The target is a bacterial protein containing the NADH:ubiquinone oxidoreductase 30 kDa subunit domain. The binding site runs across a sheet of strands, a neighboring helix and several loops, and a 68-residue minibinder faces it mainly with its second and third helices.

Target sequence: MKEDLIIKQLTEKFGSGISETSNPSPRRMFATVNKEILNEVIKYLRDTFNFYHLSTITGVDKGDFELNYHFANELTCVTLRVTVPRAEPNINSICEVIPGAVLYEREIQDMYGIKVANIPDGRPLVTSDDWPEDNYPLRKDWTFERPKEVIPGEQNGD

Starting binder: GEEARREFEEAVERVVASSLSPRRRLREFLIARGEYLEKVDDLDELHEAAEAIAEARRRVLESIRRDQ

The predicted pose of the binder on its target:
């Protein structure tokens, strides 16, 4: 199976920088990647296995931050998971390898306050207007009440 | 789970139909996305969530472009 070959080659090339690999169902691959080699892993997947499409970047606050980079090629999908320490959280931009990542990276900065180093355009994306400084709505310790916004289908007095 | 995805999709429908500014629509989408991801328990659910999130993002961005 092609996924088995991809996982085998990833672990052979990057060694201990790759962990927790799996293929839980067809077309769904997974690998945990050390953040320090993330760009090298992405470049390898892009160049060797045609993973040019970044579907999204997702994050979860688990004390430290867990980022998931969701890539696809014509045959399968791979999720690369990276842990980012909560103390001084930072990660290098992947834009040199995947130029289309910039807006996803700005989203991560806005929602979690993770610093994305060398991001080409790191301006706030969604928090620059009426949003308080240093207010990261997807952190578990978020306690600030966000401003009410009118959304059709919601009661306007809430 | 299935309830978490339903809740996420309902939040997306509210954003798509809203009169919020483009930036506020995207912000509300990202908050709903984060709430959904907090409830994902395994790797198959994570892949399913990523697919749903990618589709929802396209719909939110289209709603923004349509209103310009």

All structures and outcomes here come from computational prediction rather than measurement. Each design makes one replacement in the incumbent, meaning the best binder so far.

## Design 1: position 31

The modeled complex suggests that p.Ile31Asp greatly loosens binding. In the binder's second helix, Ile31 rests against target Pro137 and Arg146, whereas the aspartate variant cannot be placed reliably. A short, charged side chain probably suits this partly nonpolar spot poorly, even with an arginine nearby. Ile31 stays.

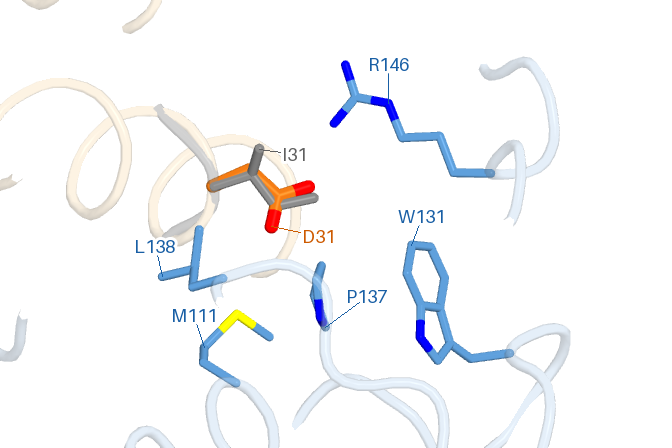
p.Ile31Asp overlaid on the incumbent's pose, with the old side chain gray, the new one orange and target residues, including Pro137 and Arg146, blue. Only one of the repeated predictions is pictured each time, with dashes for its possible hydrogen bonds; a bond that most other predictions lack is treated as absent in the text.

## Design 2: position 51

For p.Glu51Gln, the predicted verdict is strongly unfavorable. Glu51, in the binder's third helix, only grazes target Arg28, yet the variant has no dependable binding mode. Losing negative charge near that arginine may matter, but so faint a contact does not explain the size of the drop. Glu51 is kept.

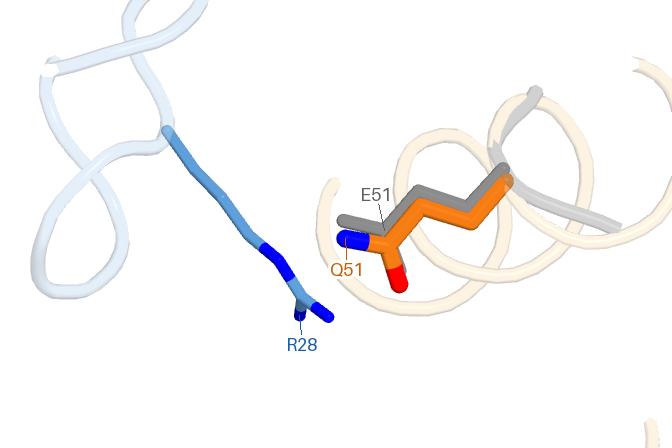
p.Glu51Gln overlaid on the incumbent's pose, beside target Arg28.

## Design 3: position 27

On this prediction, p.Arg27His would make binding much weaker. From the second helix, binder Arg27 hydrogen-bonds to the backbone of target Val126, lies against Val126 and Trp131, and forms salt bridges with Asp130 and Glu149. Histidine is shorter and mostly neutral, so it probably cannot do all these jobs. No convincing complex emerges, and arginine remains.

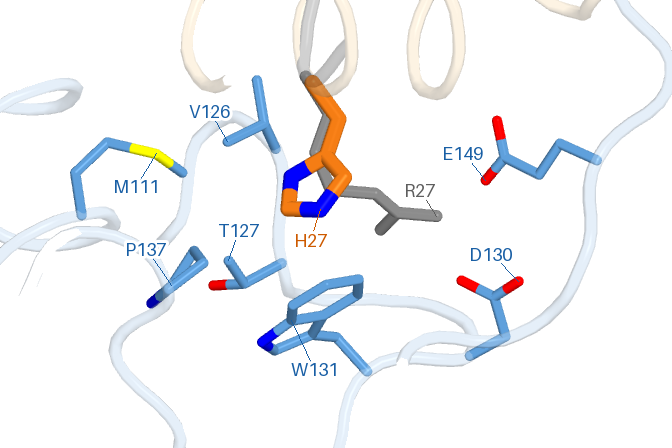
p.Arg27His overlaid on the incumbent's pose, among target Val126, Asp130, Trp131 and Glu149.

## Design 4: position 24

With p.Arg24Lys, modeled binding drops sharply. Binder Arg24, also in the second helix, pairs with target Asp130 and Glu149 and leans on the latter. Lysine keeps the charge, but the variant's placement becomes uncertain, suggesting that arginine's reach and broad hydrogen-bonding head matter here. The incumbent stands.

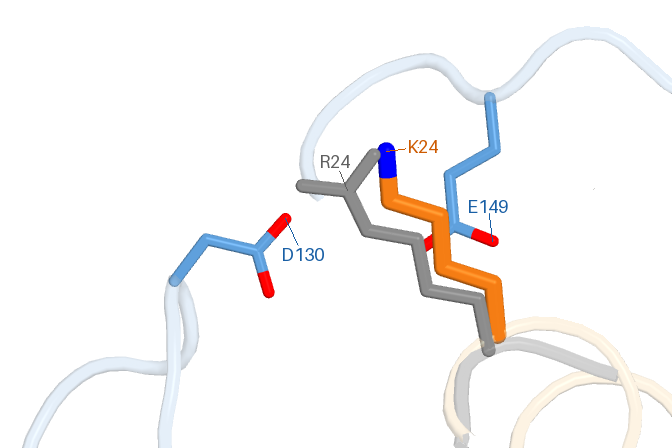
p.Arg24Lys overlaid on the incumbent's pose, near target Asp130 and Glu149.

## Design 5: position 44

With p.Asp44Glu in place, the binder is expected to bind worse. Asp44, in its third helix, touches target Pro24, hydrogen-bonds to Ser25 and forms a salt bridge with Arg28. Glutamate retains Pro24 and Ser25 but loses the bridge, perhaps because the extra methylene misplaces its carboxylate. Binder Arg23, Leu26 and Glu48 also lose close contact with target Asp129, Leu125 and Arg28, respectively. Asp44 stays.

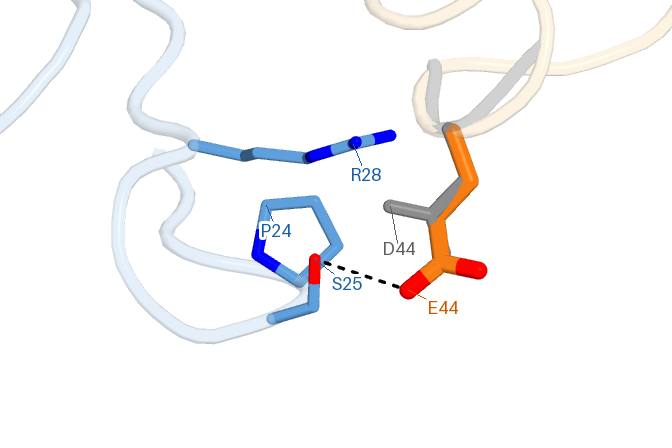
p.Asp44Glu beside target Pro24, Ser25 and Arg28.

## Design 6: position 51

The replacement p.Glu51Leu leaves the predicted hold looser than the incumbent's. Leucine finds no lasting partner where glutamate brushed target Arg28. Binder His47 loses its hydrogen bond to the backbone of target Met29, while binder Arg23 and Leu26 ease away from target Asp129 and Leu125. Both neutral replacements here fare poorly, which points tentatively to a role for the charge, and Glu51 is retained.

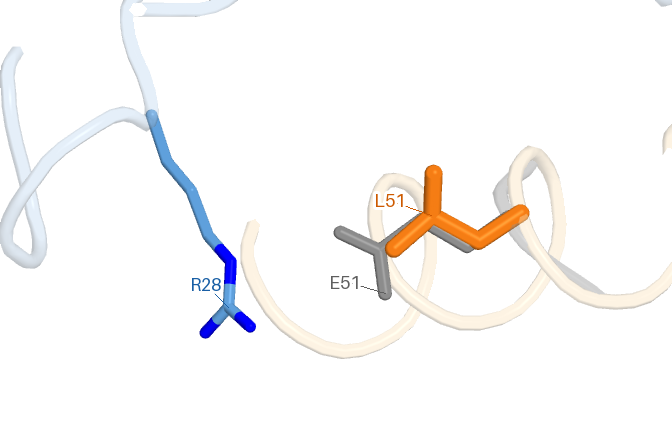
p.Glu51Leu near target Arg28.

## Design 7: position 48

The model suggests that p.Glu48Ala substantially loosens binding. Glu48, in the binder's third helix, lies against target Arg28 and forms a salt bridge with it. Alanine has neither the length nor the charge for this, which may be why no trustworthy complex appears. The replacement is dropped.

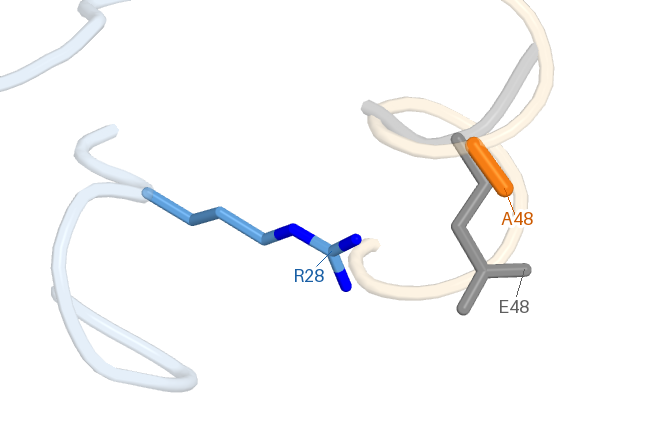
p.Glu48Ala overlaid on the incumbent's pose, beside target Arg28.

## Design 8: position 48

For p.Glu48Lys, the computed verdict is heavily unfavorable. Lysine would put a positive charge where glutamate paired with target Arg28, and the binder's position is unresolved. Since alanine also does badly, losing the acid may be enough without invoking repulsion. Glu48 remains.

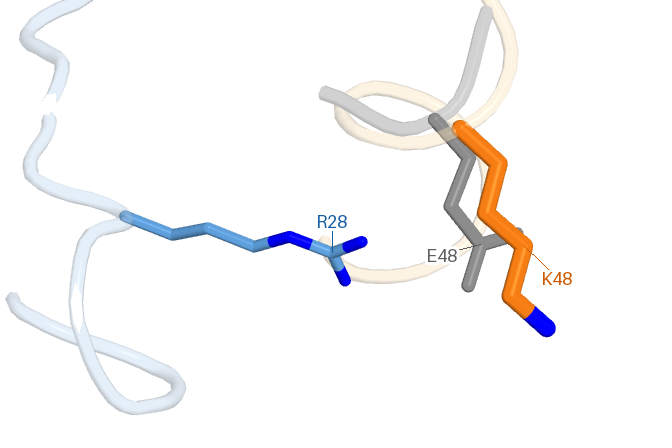
p.Glu48Lys overlaid on the incumbent's pose, beside target Arg28.

## Design 9: position 26

As predicted here, p.Leu26Gln would make binding far weaker. From the second helix, binder Leu26 nestles against target Leu125 and Val126. A polar amide is probably a poor match for that greasy patch, and the variant has no reliable placement. Leucine is kept.

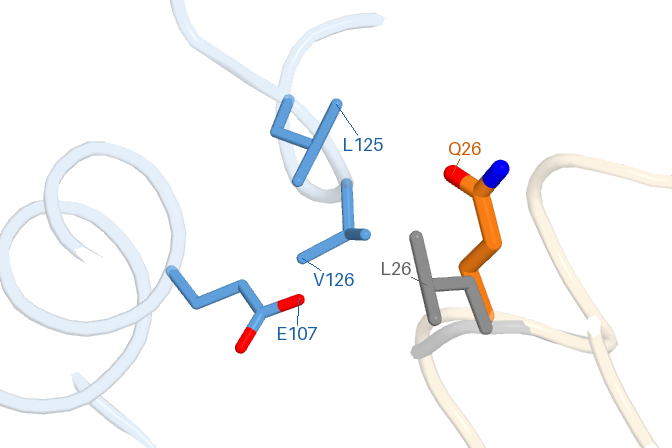
p.Leu26Gln overlaid on the incumbent's pose, next to target Leu125 and Val126.

## Design 10: position 27

With p.Arg27Gln, binding falls steeply in the model, and no credible complex forms. Glutamine can donate hydrogen bonds but cannot reproduce arginine's salt bridges to target Asp130 and Glu149. Together with histidine, this suggests that the position needs a long, positively charged side chain. Arg27 stays.

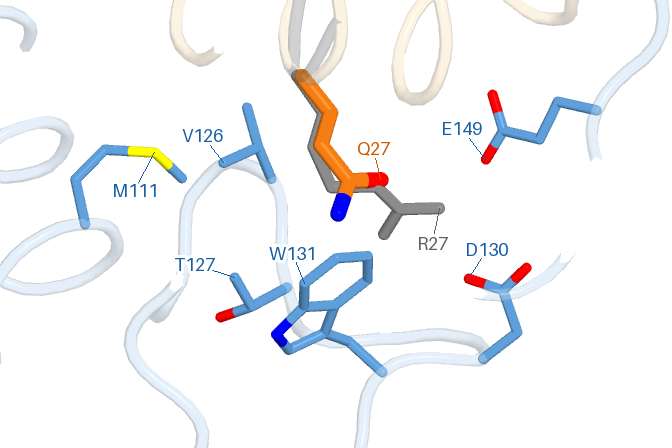
p.Arg27Gln overlaid on the incumbent's pose, among target Val126, Asp130, Trp131 and Glu149.

## Design 11: position 46

Carrying p.Leu46Ser, the binder is expected to bind much worse. Leu46, in its third helix, covers His70 on the target's sheet, whereas the serine variant cannot be positioned with confidence. Small, polar serine probably leaves that surface exposed and may also weaken the helix. The incumbent is unchanged.

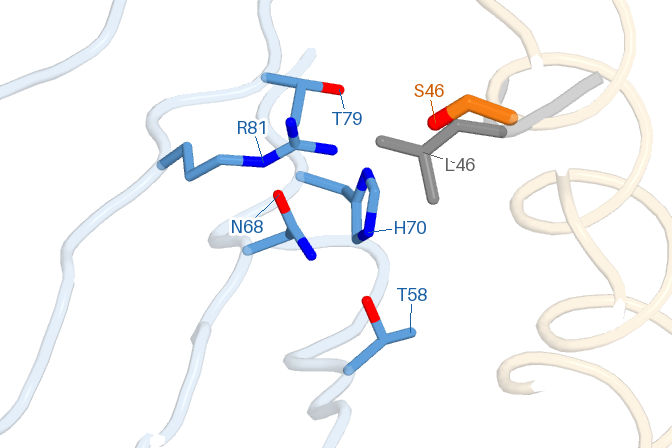
p.Leu46Ser overlaid on the incumbent's pose, near target Asn68 and His70.

## Design 12: position 31

The replacement p.Ile31Phe leaves the predicted hold tighter. Isoleucine touched target Pro137 and Arg146, while phenylalanine keeps steady contact only with Pro137. Binder Arg23 also loses its contact and salt bridge with target Asp129, and binder Arg24 its bridge to target Asp130, so the contacts alone do not explain the gain. Given the aspartate result, a larger nonpolar side chain may simply fit this spot better. This design becomes the incumbent.

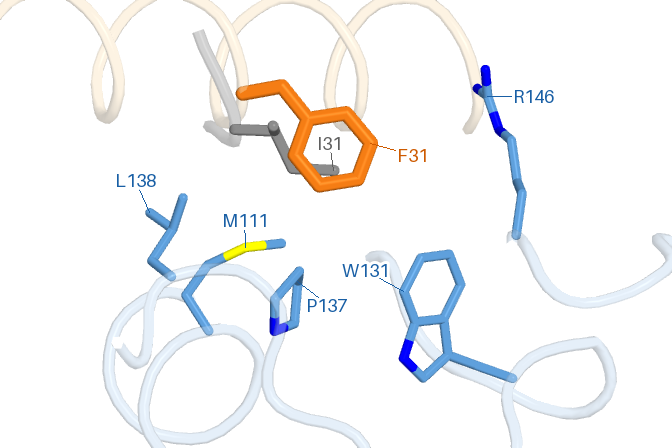
p.Ile31Phe among target Met111, Trp131, Pro137 and Arg146.

## Design 13: position 47

The modeled complex suggests that p.His47Phe greatly tightens binding. In the incumbent's third helix, His47 touches target Arg28 and hydrogen-bonds to Thr79 and the Met29 backbone. Phenylalanine gives up those bonds and lies against Arg28, Met29, Cys77 and Thr79. Broad nonpolar contact seems worth more here than hydrogen bonds, which must compete with water.

Nearby, binder Leu43 takes over from Asp44 against target Pro24. Binder Glu48 loses its contact and salt bridge with target Arg28, so that pairing appears dispensable in this setting. Phe47 joins Phe31 in the incumbent.

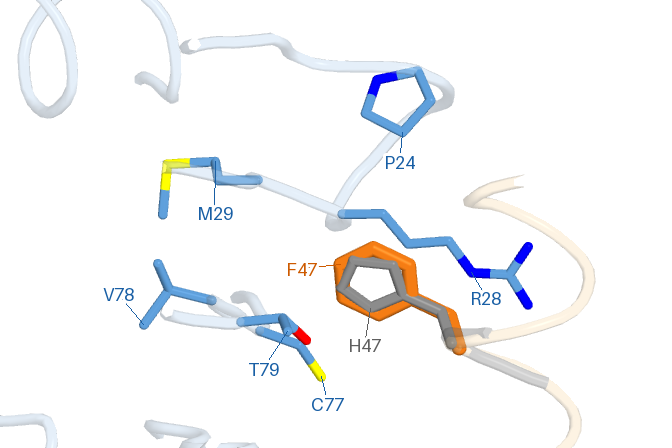
p.His47Phe among target Arg28, Met29, Cys77 and Thr79.

## Design 14: position 35

For p.Glu35Asp, the predicted verdict is about neutral. Glu35, in the incumbent's second helix, forms a salt bridge with target Arg146, while the shorter aspartate has no consistent partner. Binder Glu28 also loses its bridge to that arginine, and binder Arg23 its hydrogen bond to target Ser128. These polar links apparently contribute little. Without a gain, Glu35 stays.

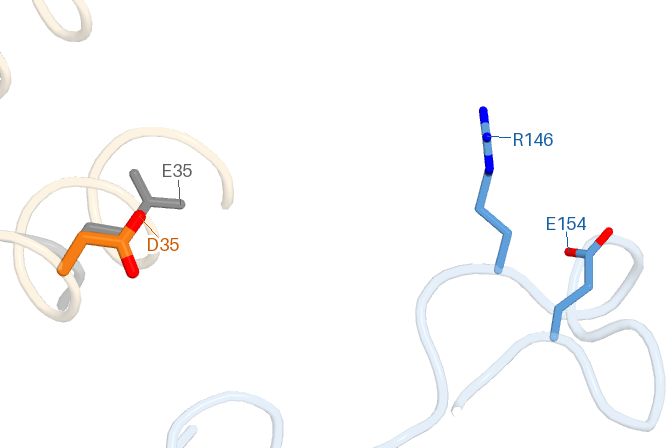
p.Glu35Asp near target Arg146 and Glu154.

## Design 15: position 19

On this prediction, p.Ser19Asn would make binding essentially no different. Ser19, in the binder loop before the second helix, has no stable target contact, and asparagine merely skims target Gly153. Binder Ala54 comes against target Ser55, without evident benefit. Position 19 seems peripheral, and serine is kept.

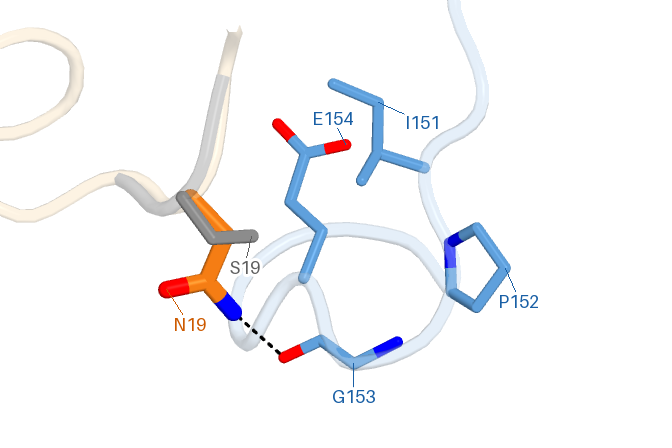
p.Ser19Asn beside target Pro152, Gly153 and Glu154.

## Design 16: position 33

With p.Arg33Lys, modeled binding rises. In the incumbent's second helix, Arg33 hydrogen-bonds to the backbone of target Ile57 and forms a salt bridge with Glu107. Lysine preserves both and adds contact with Thr58. Binder Ile53 and Ala54 settle against target Thr56 and Ser55, though binder Phe47 loses touch with target Cys77. The slimmer side chain may let the helices sit closer to the sheet. Lys33 is carried forward.

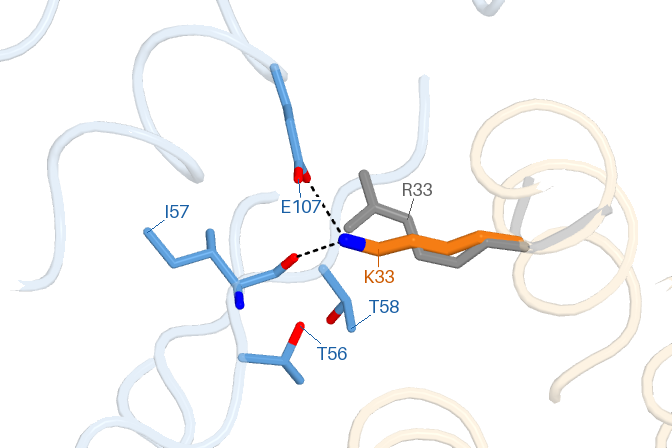
p.Arg33Lys among target Thr56, Ile57, Thr58 and Glu107.

## The resulting binder

The best design combines p.Ile31Phe, p.His47Phe and p.Arg33Lys. It is predicted to bind far better than the starting binder, with a confidently modeled interface in which Phe31 now contacts target Met111, Trp131, Pro137 and Arg146.

Final sequence: GEEARREFEEAVERVVASSLSPRRRLREFLFAKGEYLEKVDDLDELFEAAEAIAEARRRVLESIRRDQ

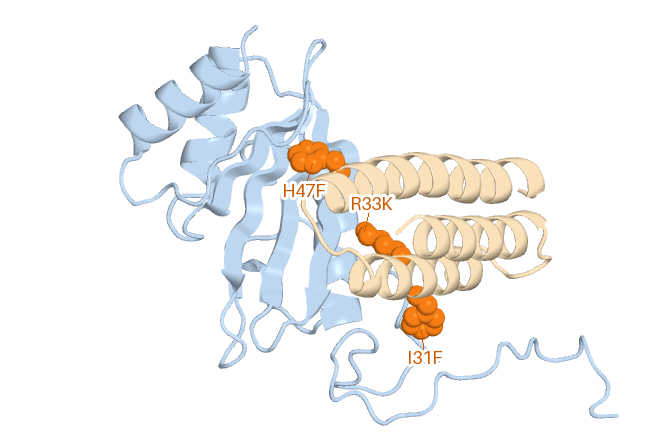
The final complex, with the target pale blue, the binder pale orange and side chains that differ from the start as orange spheres.

## What this target wants

Along the binder's second helix, the predictions favor arginine at 24 and 27, facing the acidic patch of target Asp130 and Glu149. They favor leucine at 26 near target Val126, phenylalanine at 31 by target Pro137, and lysine at 33 between target Glu107 and the Ile57 backbone. Binder Leu30, Leu37, Glu38 and Arg57 also line the interface but are untested.

Along the third helix, they favor leucine at 46 over target His70 and phenylalanine at 47 against target Arg28, Met29 and Thr79. Aspartate is preferred at 44, where it pairs with target Arg28. Glutamate is the safer choice at 48 and 51, although both were tested only before Phe47 arrived and neither has a steady target contact in the final model.

The predictions argue against polar side chains at binder positions 26, 31 and 46, against shortening Arg24 or Arg27, and against removing the acids near target Arg28. The replacements tried at 19 and 35 make little difference. Conserving charge is no guarantee either, since lysine in place of arginine is predicted to hurt badly at 24 and to help at 33.